Substitutions in a minibinder against a Myxococcus DUF1579 protein

The target is a DUF1579 domain-containing protein from Myxococcus.

Target sequence: MMSQDWNATNAPTAAFDSGAEHRLLNRWVGRWEGPTRTWFDPSGAPEESRTQACVEALLGGRFVRWDYHSTAMGQPHAGQLIVGFDGMEKQFTVAWVDSFHMSANMMVSTGTPREDGRVSVLGSYAAGTCDEQGVTSSQRWGWRTVIHQPDADTLVLESFNISPEGHEDRAVETRLTRRREA

Starting binder sequence: MTKHDIVLELLRELIRLAKRDGDKSDETMAKAIQKIILNNGWLNPLQFVQWLKKKFPKYRDVVEEYEAKVAA

Predicted starting complex, target first:
């Protein structure tokens, strides 16, 4: 039978490019939990919930994967982000799937590096609305995700909904604290 | 009528009532939720309607009518 060595945790990755962008992503590795605030009405009070997340390095640290779960609209949900950085294009890429928010679709978002340490990526999605007569129309909306680690034990994810006219409103904020084994 | 169709009808009714009453906050909230439901995946319809009941206390009686339909 084949060996199980291919799944060795923390395999050496010293040969992989450890430039600033990849080092930033890999600093997110760990277990995290904290509050999530969701604004369905941008001018109103947010819905509050709690998120648990695990971030792990993939393929020798070339990528990181977030696995998280929380609640939305009274229902539990889970999702994943895969995040990488393309040094040739100088671009972060985030692929996002979620058991609730994405209707089984994947959103791919991109953004160039920032000097302030924030990873800001922009994606889009088709969104329908329904008038009083039941007629559905669809337009393309934007979705910005910003990930920032202000210190070793804090991760902040912020998401912004962007209307077809370009109005950007906060939609979700998740403020995570690094979990420590008891 | 599917349970999903019942949920969509409830959201249309909430928008109508909020407009009728000049409640801009509830109108904005109901439209935002409608957009999410039209564009996102599977929900447990009963749990969702129970959550809506808490979100729209002014229209609790209306939401309870739809809750009964979904629970059947």
């Amino acid at each position: 039978m084949m060996s199980q060595d291919w799944n060795a945790t923390n395999a050496p990755t010293a040969a992989f490019d450890s430039g600033a962008e990849h080092r930033l992503l890999n600093r997110w590795v760990g277990r995290w939990e904290g509050p999530t605030r969701t604004w369905f009405d941008p001018s109103g009070a947010p819905e509050e919930s709690r998120t648990q997340a695990c971030v792990e390095a993939l393929l020798g640290g070339r990528f990181v994967r977030w696995d998280y779960h929380s609640t939305a609209m009274g229902q539990p949900h889970a999702g994943q982000l895969i995040v990488g950085f393309d040094g040739m294009e100088k671009q972060f890429t985030v692929a996002w799937v979620d058991s609730f928010h994405m209707s089984a679709n994947m959103m791919v978002s991109t953004g160039t590096p920032r000097e302030d340490g924030r990873v800001s990526v922009l994606g889009s999605y088709a969104a329908g609305t329904c008038d009083e007569q039941g007629v559905t129309s669809s337009q393309r909306w934007g979705w910005r995700t910003v990930i920032h680690q202000p210190d070793a034990d804090t991760l902040v994810l912020e998401s912004f909904n962007i209307s077809p006219e370009g109005h950007e409103d906060r939609a979700v904020e998740t403020r995570l604290t690094r979990r420590r084994e008891a | 009528m599917t349970k999903h169709d019942i949920v969509l009808e409830l959201l249309r009714e909430l928008i109508r009532l909020a407009k009728r009453d000049g409640d801009k906050s509830d109108e904005t909230m109901a439209k935002a939720i409608q957009k999410i439901i039209l564009n996102n995946g599977w929900l447990n319809p009963l749990q969702f309607v129970q959550w809506l009941k808490k979100k729209f206390p002014k229209y609790r009686d209306v939401v309870e009518e739809y809750e009964a339909k979904v629970a059947a």

All structures and outcomes described here are predictions from a structural model, and none has been checked by experiment.

Variant 1. Lys35Arg changes a residue in the binder's second helix, where the lysine hydrogen-bonds to target Tyr125 and lies against Ala127 and Trp141. Predicted affinity for this variant stays about the same, so the starting design remains the parent, the best design so far and the one on which the next variant is built. The arginine keeps the contact with target Trp141 and meets Thr129, but gives up Tyr125 and Ala127. Either long, positively charged side chain seems to serve here.

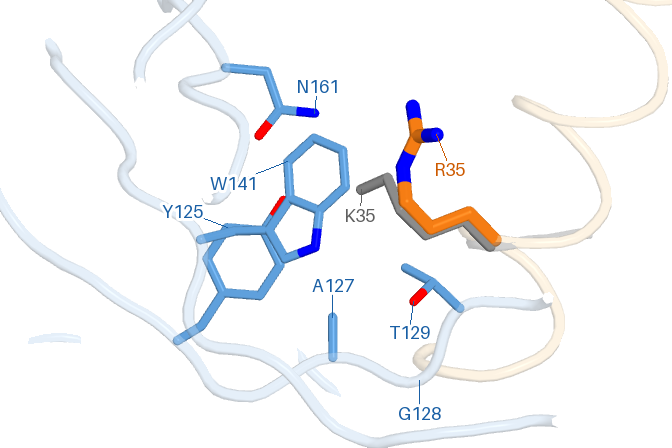
Lys35Arg is shown near target Tyr125, Ala127, Thr129 and Trp141, with the old side chain in gray, the new one in orange and target residues in blue. Here and below, any dashes link polar atoms that lie close in one sampled model; only those that persist from model to model count as bonds in the text.

Variant 2. Gln47Val, in the third helix, replaces a glutamine that only grazes target Gly74 and Gln75. Relative to the parent, it is predicted to bind about the same, and it is not kept. The valine rests against target Gln75, but this small contact apparently adds little by itself.

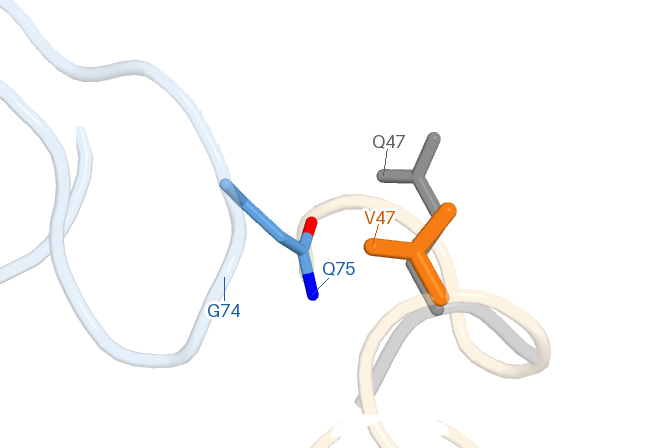
Gln47Val is shown beside target Gly74 and Gln75.

Variant 3. Leu38Lys/Asn39Val/Asn44Arg alters the end of the second helix and the following loop. Leu38 touches target Thr129 and Cys130, while Asn39 touches target Ala127 and hydrogen-bonds to the backbone of Gly128. The backbones of Asn39 and Asn44 bond to target Ser103 and Gln75, respectively. Carrying these substitutions, the modelled complex appears less stable than the parent. Arg44 keeps its backbone bond and reaches target Pro76, but Lys38 and Val39 make no lasting contact, and binder Lys35 and Gly41 each lose a hydrogen bond. A looser hold at the helix end is a plausible cause, though no single substitution can be blamed.

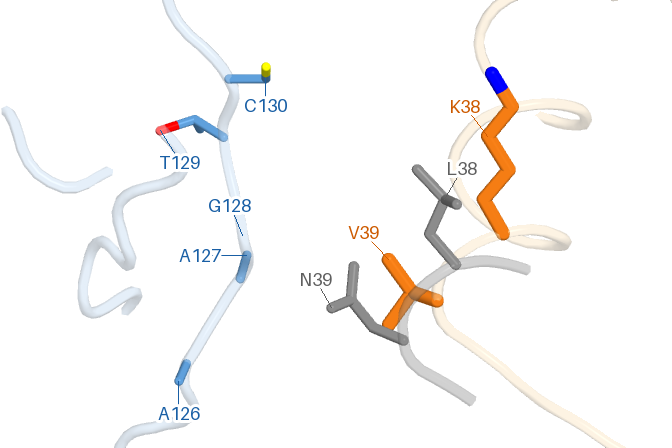
Leu38Lys/Asn39Val is shown along the target stretch from Ala126 to Cys130.

Variant 4. Asn40Thr/Lys55Ser changes two polar residues. Asn40, in the loop, contacts target Phe100 and His101 and hydrogen-bonds with Met102 and Ser103. Lys55, in the third helix, forms a salt bridge with target Glu47. Following these substitutions, the binder is expected to bind about as strongly as before, and the parent stands. Thr40 retains only target Phe100, Ser55 has no steady partner, and binder Gly41 loses its backbone bond to target Phe100. The lost polar contacts may be worth little because water can satisfy the same groups.

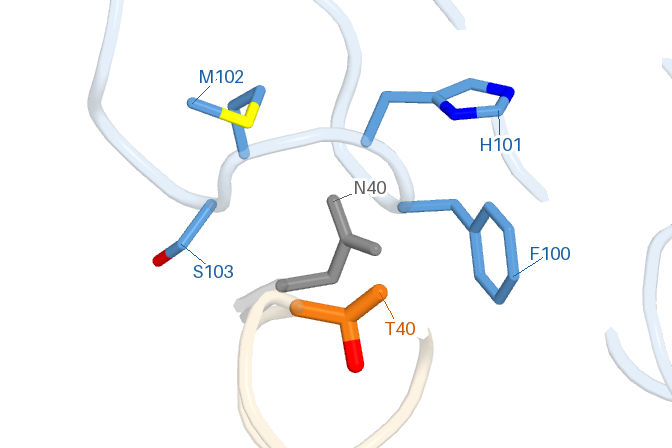
Asn40Thr is shown with target Phe100, His101, Met102 and Ser103.

Variant 5. Arg12Glu/Trp51Thr/Lys55Asn spans the first and third helices. Arg12 has no steady target contact in this parent, and Lys55 pairs with target Glu47. Trp51 lies across target Phe40, Glu47, Met73 and Gly74 and hydrogen-bonds to Glu47. Predicted affinity goes down sharply. The model cannot place this binder with confidence, so there are no new contacts to interpret, and the loss cannot be divided among the three substitutions.

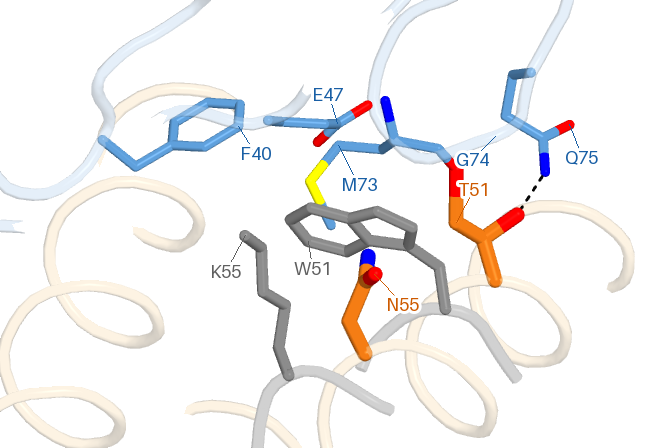
Trp51Thr/Lys55Asn is shown with target Phe40, Glu47, Met73 and Gly74.

Variant 6. Lys35Arg/Trp51Ser replaces the lysine beside target Tyr125 and Trp141 and the tryptophan that covers target Phe40 and Met73. Relative to the parent, this variant is predicted to bind better, and it becomes the new parent. Arg35 rests on target Trp141, while Ser51 touches target Met73 and hydrogen-bonds to the backbone of Met73 and Gly74. Binder Ile33, Leu38 and Leu52 gain contacts with target Phe40, Gly128 and Met73, respectively, although binder Ile36 and Gly41 each lose one. A small hydroxyl side chain may let the third helix settle against the target strand. Lys35Arg alone was neutral, which points toward the serine, but Trp51Ser is not tested separately.

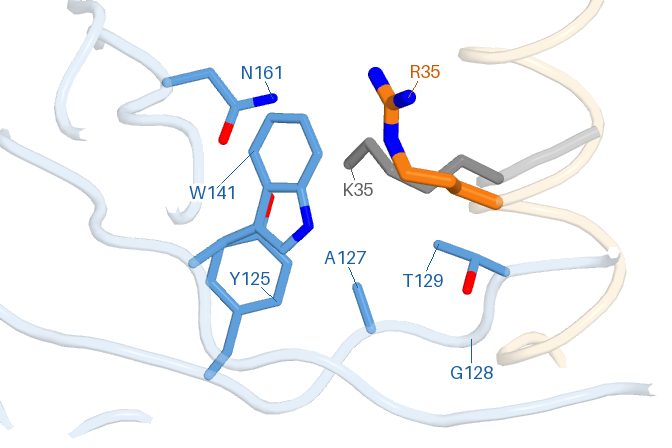
Lys35Arg is shown among target Tyr125, Ala127, Thr129 and Trp141.

Variant 7. Arg12Ala shortens a first-helix arginine that, in the new parent, lies against target Cys130 and Gly134. With this substitution, the computed complex appears less stable than the parent. Alanine reaches neither residue, and a new contact between binder Asn40 and target Ser103 does not compensate. As the only change, it shows that position 12 matters in this parent, probably because a long side chain is needed to span the gap.

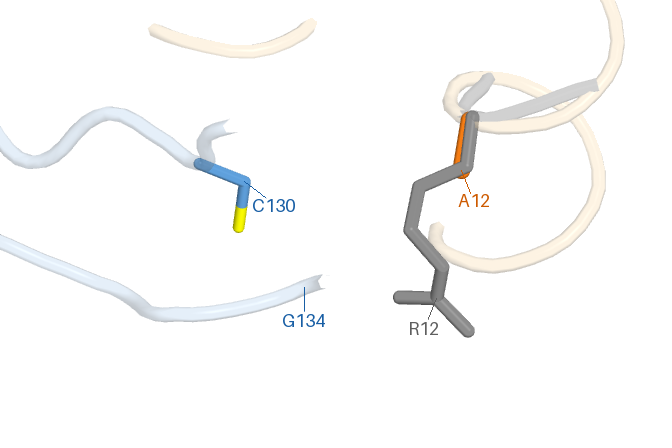
Arg12Ala is shown opposite target Cys130 and Gly134.

Variant 8. Trp42Tyr exchanges one aromatic residue for another at a loop position with no steady target contact. Following this substitution, the binder is predicted to bind about as strongly as before, and the parent is unchanged. The tyrosine also stays clear of the target, which fits the neutral result, although binder Asn40 gains a contact with target Ser103.

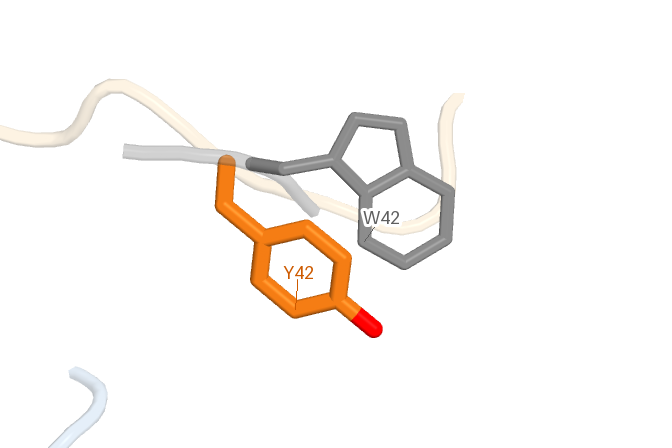
Trp42Tyr is shown with no target residue near enough to be drawn.

Variant 9. Ser25Lys/Ala32Glu/Phe48Val involves the second and third helices. Ser25 hydrogen-bonds to target Asp41, Ala32 sits on target Phe40, and Phe48 leans on target Met73. Predicted affinity for this variant goes down. Glu32 still meets target Phe40, but Lys25 and Val48 only skim the surface. Binder Thr28 loses target Asp41, and Leu52 and Lys55 lose target Met73, while Arg35, Asn40 and Leu43 gain contacts elsewhere. The missing hydrogen bond, a charge against an aromatic ring and thinner packing could each contribute.

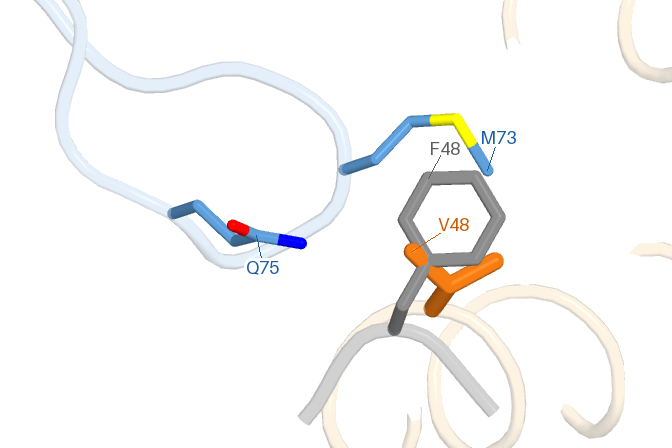
Phe48Val is shown next to target Met73 and Gln75.

Variant 10. Ala32Thr/Gln47Val/Phe48Thr replaces the alanine on target Phe40, the glutamine that brushes target Met73 through Gln75, and the phenylalanine on target Met73. Relative to the parent, it is expected to bind far better, and all three substitutions are carried forward. Thr32 keeps the contact with target Phe40 and adds a hydrogen bond to its backbone. Val47 fits against target Gly74 and Gln75, Thr48 hydrogen-bonds to Gln75, and binder Leu43 gains target Phe100. Threonine may suit both sites because it offers a hydroxyl on a compact side chain, which the glutamate and valine of variant 9 cannot. Gln47Val was neutral in the starting design, but its share here is unknown, so the credit belongs to the set.

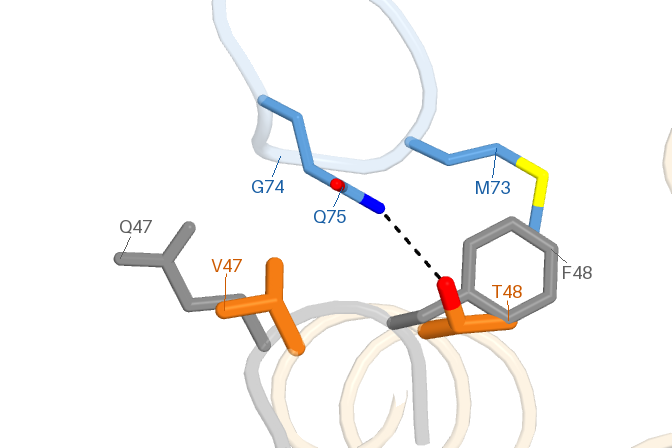
Gln47Val/Phe48Thr is shown against target Met73, Gly74 and Gln75.

Variant 11. Lys19Asn/Leu38Ser/Val47Tyr changes one residue in each helix. Lys19 forms a salt bridge with target Glu132, Leu38 contacts target Gly128 and Thr129, and Val47 contacts target Gly74 and Gln75. Carrying these substitutions, the modelled complex appears about as stable as the parent, which is retained. Asn19 hardly reaches target Glu132, Ser38 has no regular contact, and Tyr47 rests on target Gln75. Binder Arg35 gains target Ala127, and Asn40 bonds to the backbone of target Ser99. Either the lost contacts are minor or these gains offset them.

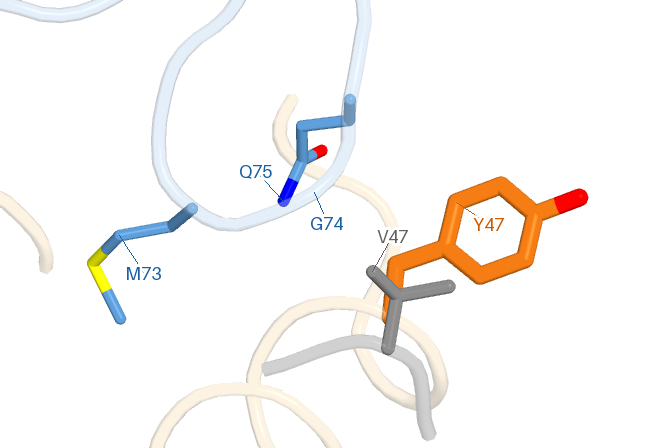
Val47Tyr is shown beside target Met73, Gly74 and Gln75.

Variant 12. Asp26Asn/Asn44Asp removes a negative charge from the second helix and adds one to the loop. Asp26 has no steady target contact, and Asn44 bonds through its backbone to target Gln75. Following the exchange, the binder is expected to bind about as strongly as before, and neither substitution is kept. The contacts are unchanged, as is reasonable for a bond that does not use the side chain.

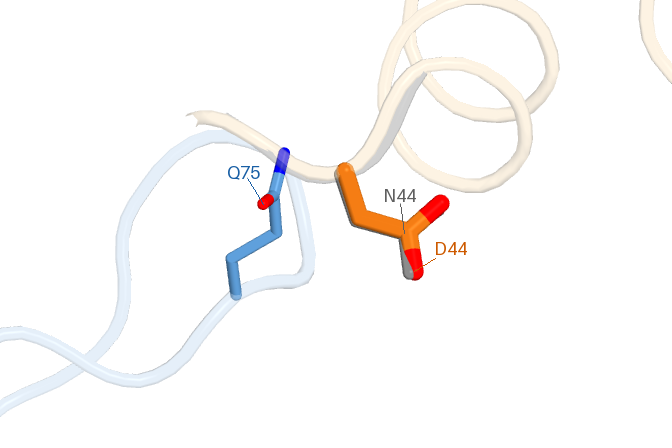
Asn44Asp is shown with target Gln75.

Variant 13. Trp42Tyr is now made in the parent from variant 10, where the loop tryptophan still has no steady target contact. Predicted affinity goes up, and this variant becomes the parent. Tyr42 only brushes target Ser103 and Ala104, but nearby binder Asn40 gains hydrogen bonds to target Ser103 and the backbone of Ser99. The benefit may be indirect, with the smaller ring letting the loop sit closer. The same substitution was neutral in variant 8, so its effect seems to depend on the changes made since.

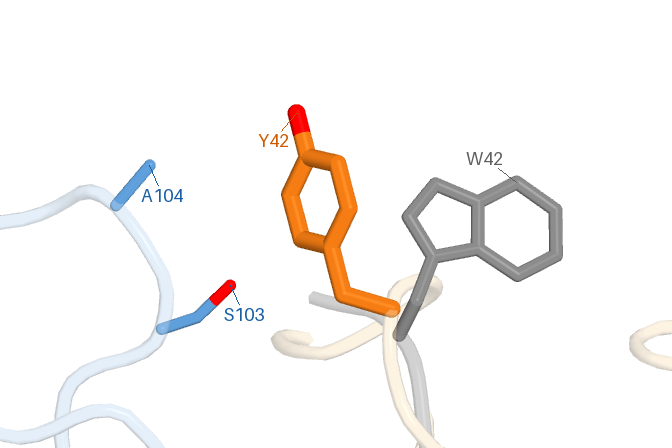
Trp42Tyr is shown near target Ser103 and Ala104.

Variant 14. Ser25Glu/Ile33Phe/Asn44Leu alters the second helix and the loop. Ser25 hydrogen-bonds to target Asp41, Ile33 touches target Phe40 and Met73, and the Asn44 backbone bonds to target Gln75. Relative to the parent, this variant is predicted to bind far worse. No reliable placement of the binder emerges, so any explanation is conjecture. Glu25 could repel target Asp41, and Phe33 could be too bulky for the space that isoleucine fills.

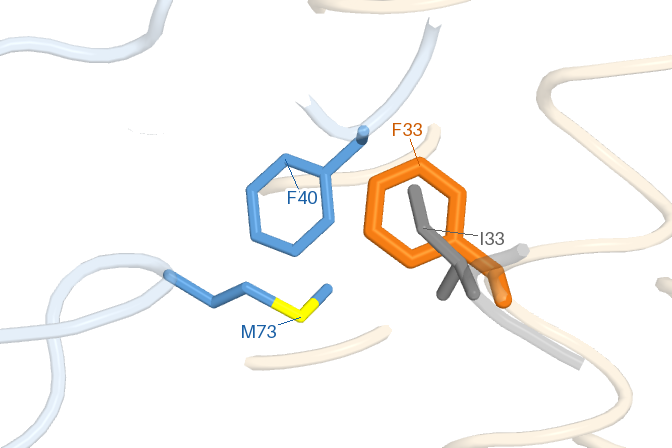
Ile33Phe is shown with target Phe40 and Met73.

Variant 15. Thr32Ile/Ile33Asn/Asn40Asp replaces the threonine bonded to the backbone of target Phe40, the isoleucine on target Phe40 and Met73, and the asparagine bonded to target Ser99, Phe100 and Ser103. With these substitutions, the computed complex appears much less stable than the parent. Ile32 touches target Phe40 and Asp41 without a hydrogen bond, and Asn33 scarcely meets target Met73. Asp40 trades its bonds for packing against target Phe100 and a bond to the Met102 backbone. Binder Arg12 and Ser25 also lose their contacts, though Ile36 and Asn39 gain some. Putting a polar side chain on a hydrophobic patch while losing several hydrogen bonds is a likely explanation.

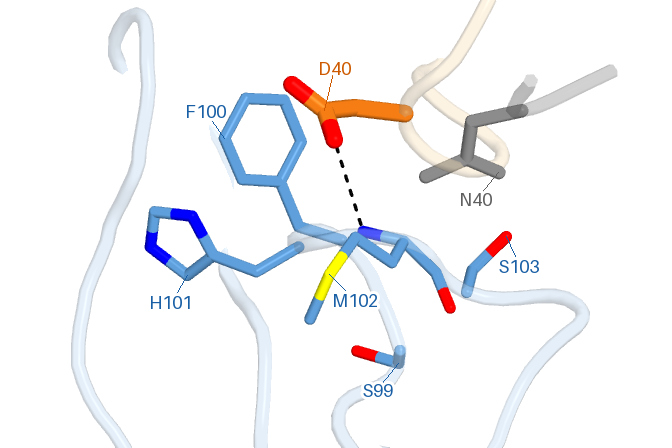
Asn40Asp is shown along the target stretch from Ser99 to Ser103.

Variant 16. Met29Glu/Lys55Arg changes residues in the second and third helices that both touch target Phe40. Lys55 also contacts target Met73 and pairs with Glu47. Following these substitutions, the binder is predicted to bind more weakly, so the parent stands. Both new residues still touch target Phe40 and the salt bridge survives, but binder Arg55 and Leu52 lose target Met73, while Asn39 gains target Ala127 and Gly128. The cost may come from holding a carboxylate against a nonpolar ring, from reduced packing around the target methionine, or from both.

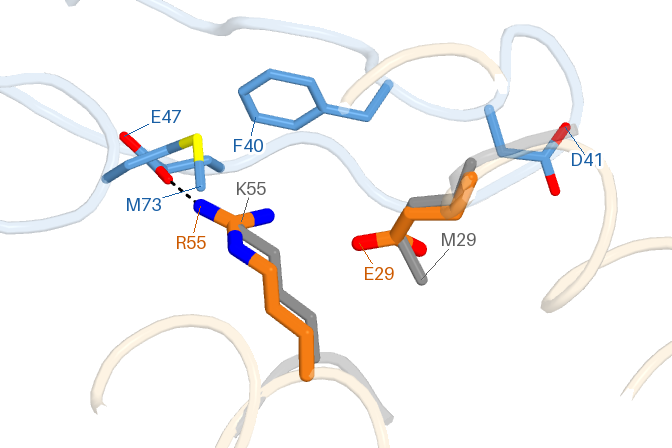
Met29Glu/Lys55Arg is shown around target Phe40, Asp41, Glu47 and Met73.

The best design overall is variant 13, which carries Ala32Thr/Lys35Arg/Trp42Tyr/Gln47Val/Phe48Thr/Trp51Ser. It is predicted to bind far better than the starting design, and its interface is modelled with confidence.

Final binder sequence: MTKHDIVLELLRELIRLAKRDGDKSDETMAKTIQRIILNNGYLNPLVTVQSLKKKFPKYRDVVEEYEAKVAA

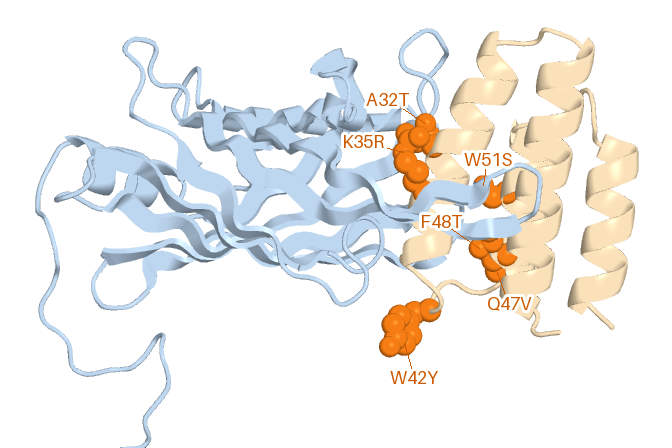
The whole final complex is shown with the target in pale blue, the binder in pale orange and the side chains that differ from the start as orange spheres.

The predictions favor a binder that covers target Phe40 and Met73 with nonpolar side chains, here Met29, Ile33, Ile36 and Leu52. Around that patch they favor small hydroxyl residues: Ser25 bonded to target Asp41, Thr32 to the backbone of target Phe40, Thr48 to target Gln75, and Ser51 tucked against target Met73. Most of this evidence comes from combined substitutions, so it supports the pattern more firmly than any one position. Single substitutions support a long arginine over alanine at binder position 12, reaching target Cys130 and Gly134, and a tyrosine at 42 once Thr32, Val47 and Thr48 are present.

The predictions are more tolerant at binder positions 19, 26, 35 and 47, and position 44 makes its bond through the backbone. They disfavor variants that put charged or amide side chains at binder positions 29, 32 or 33, add bulk at 33 together with an acid facing target Asp41, or strip the contacts of Leu38 and Asn39 at once.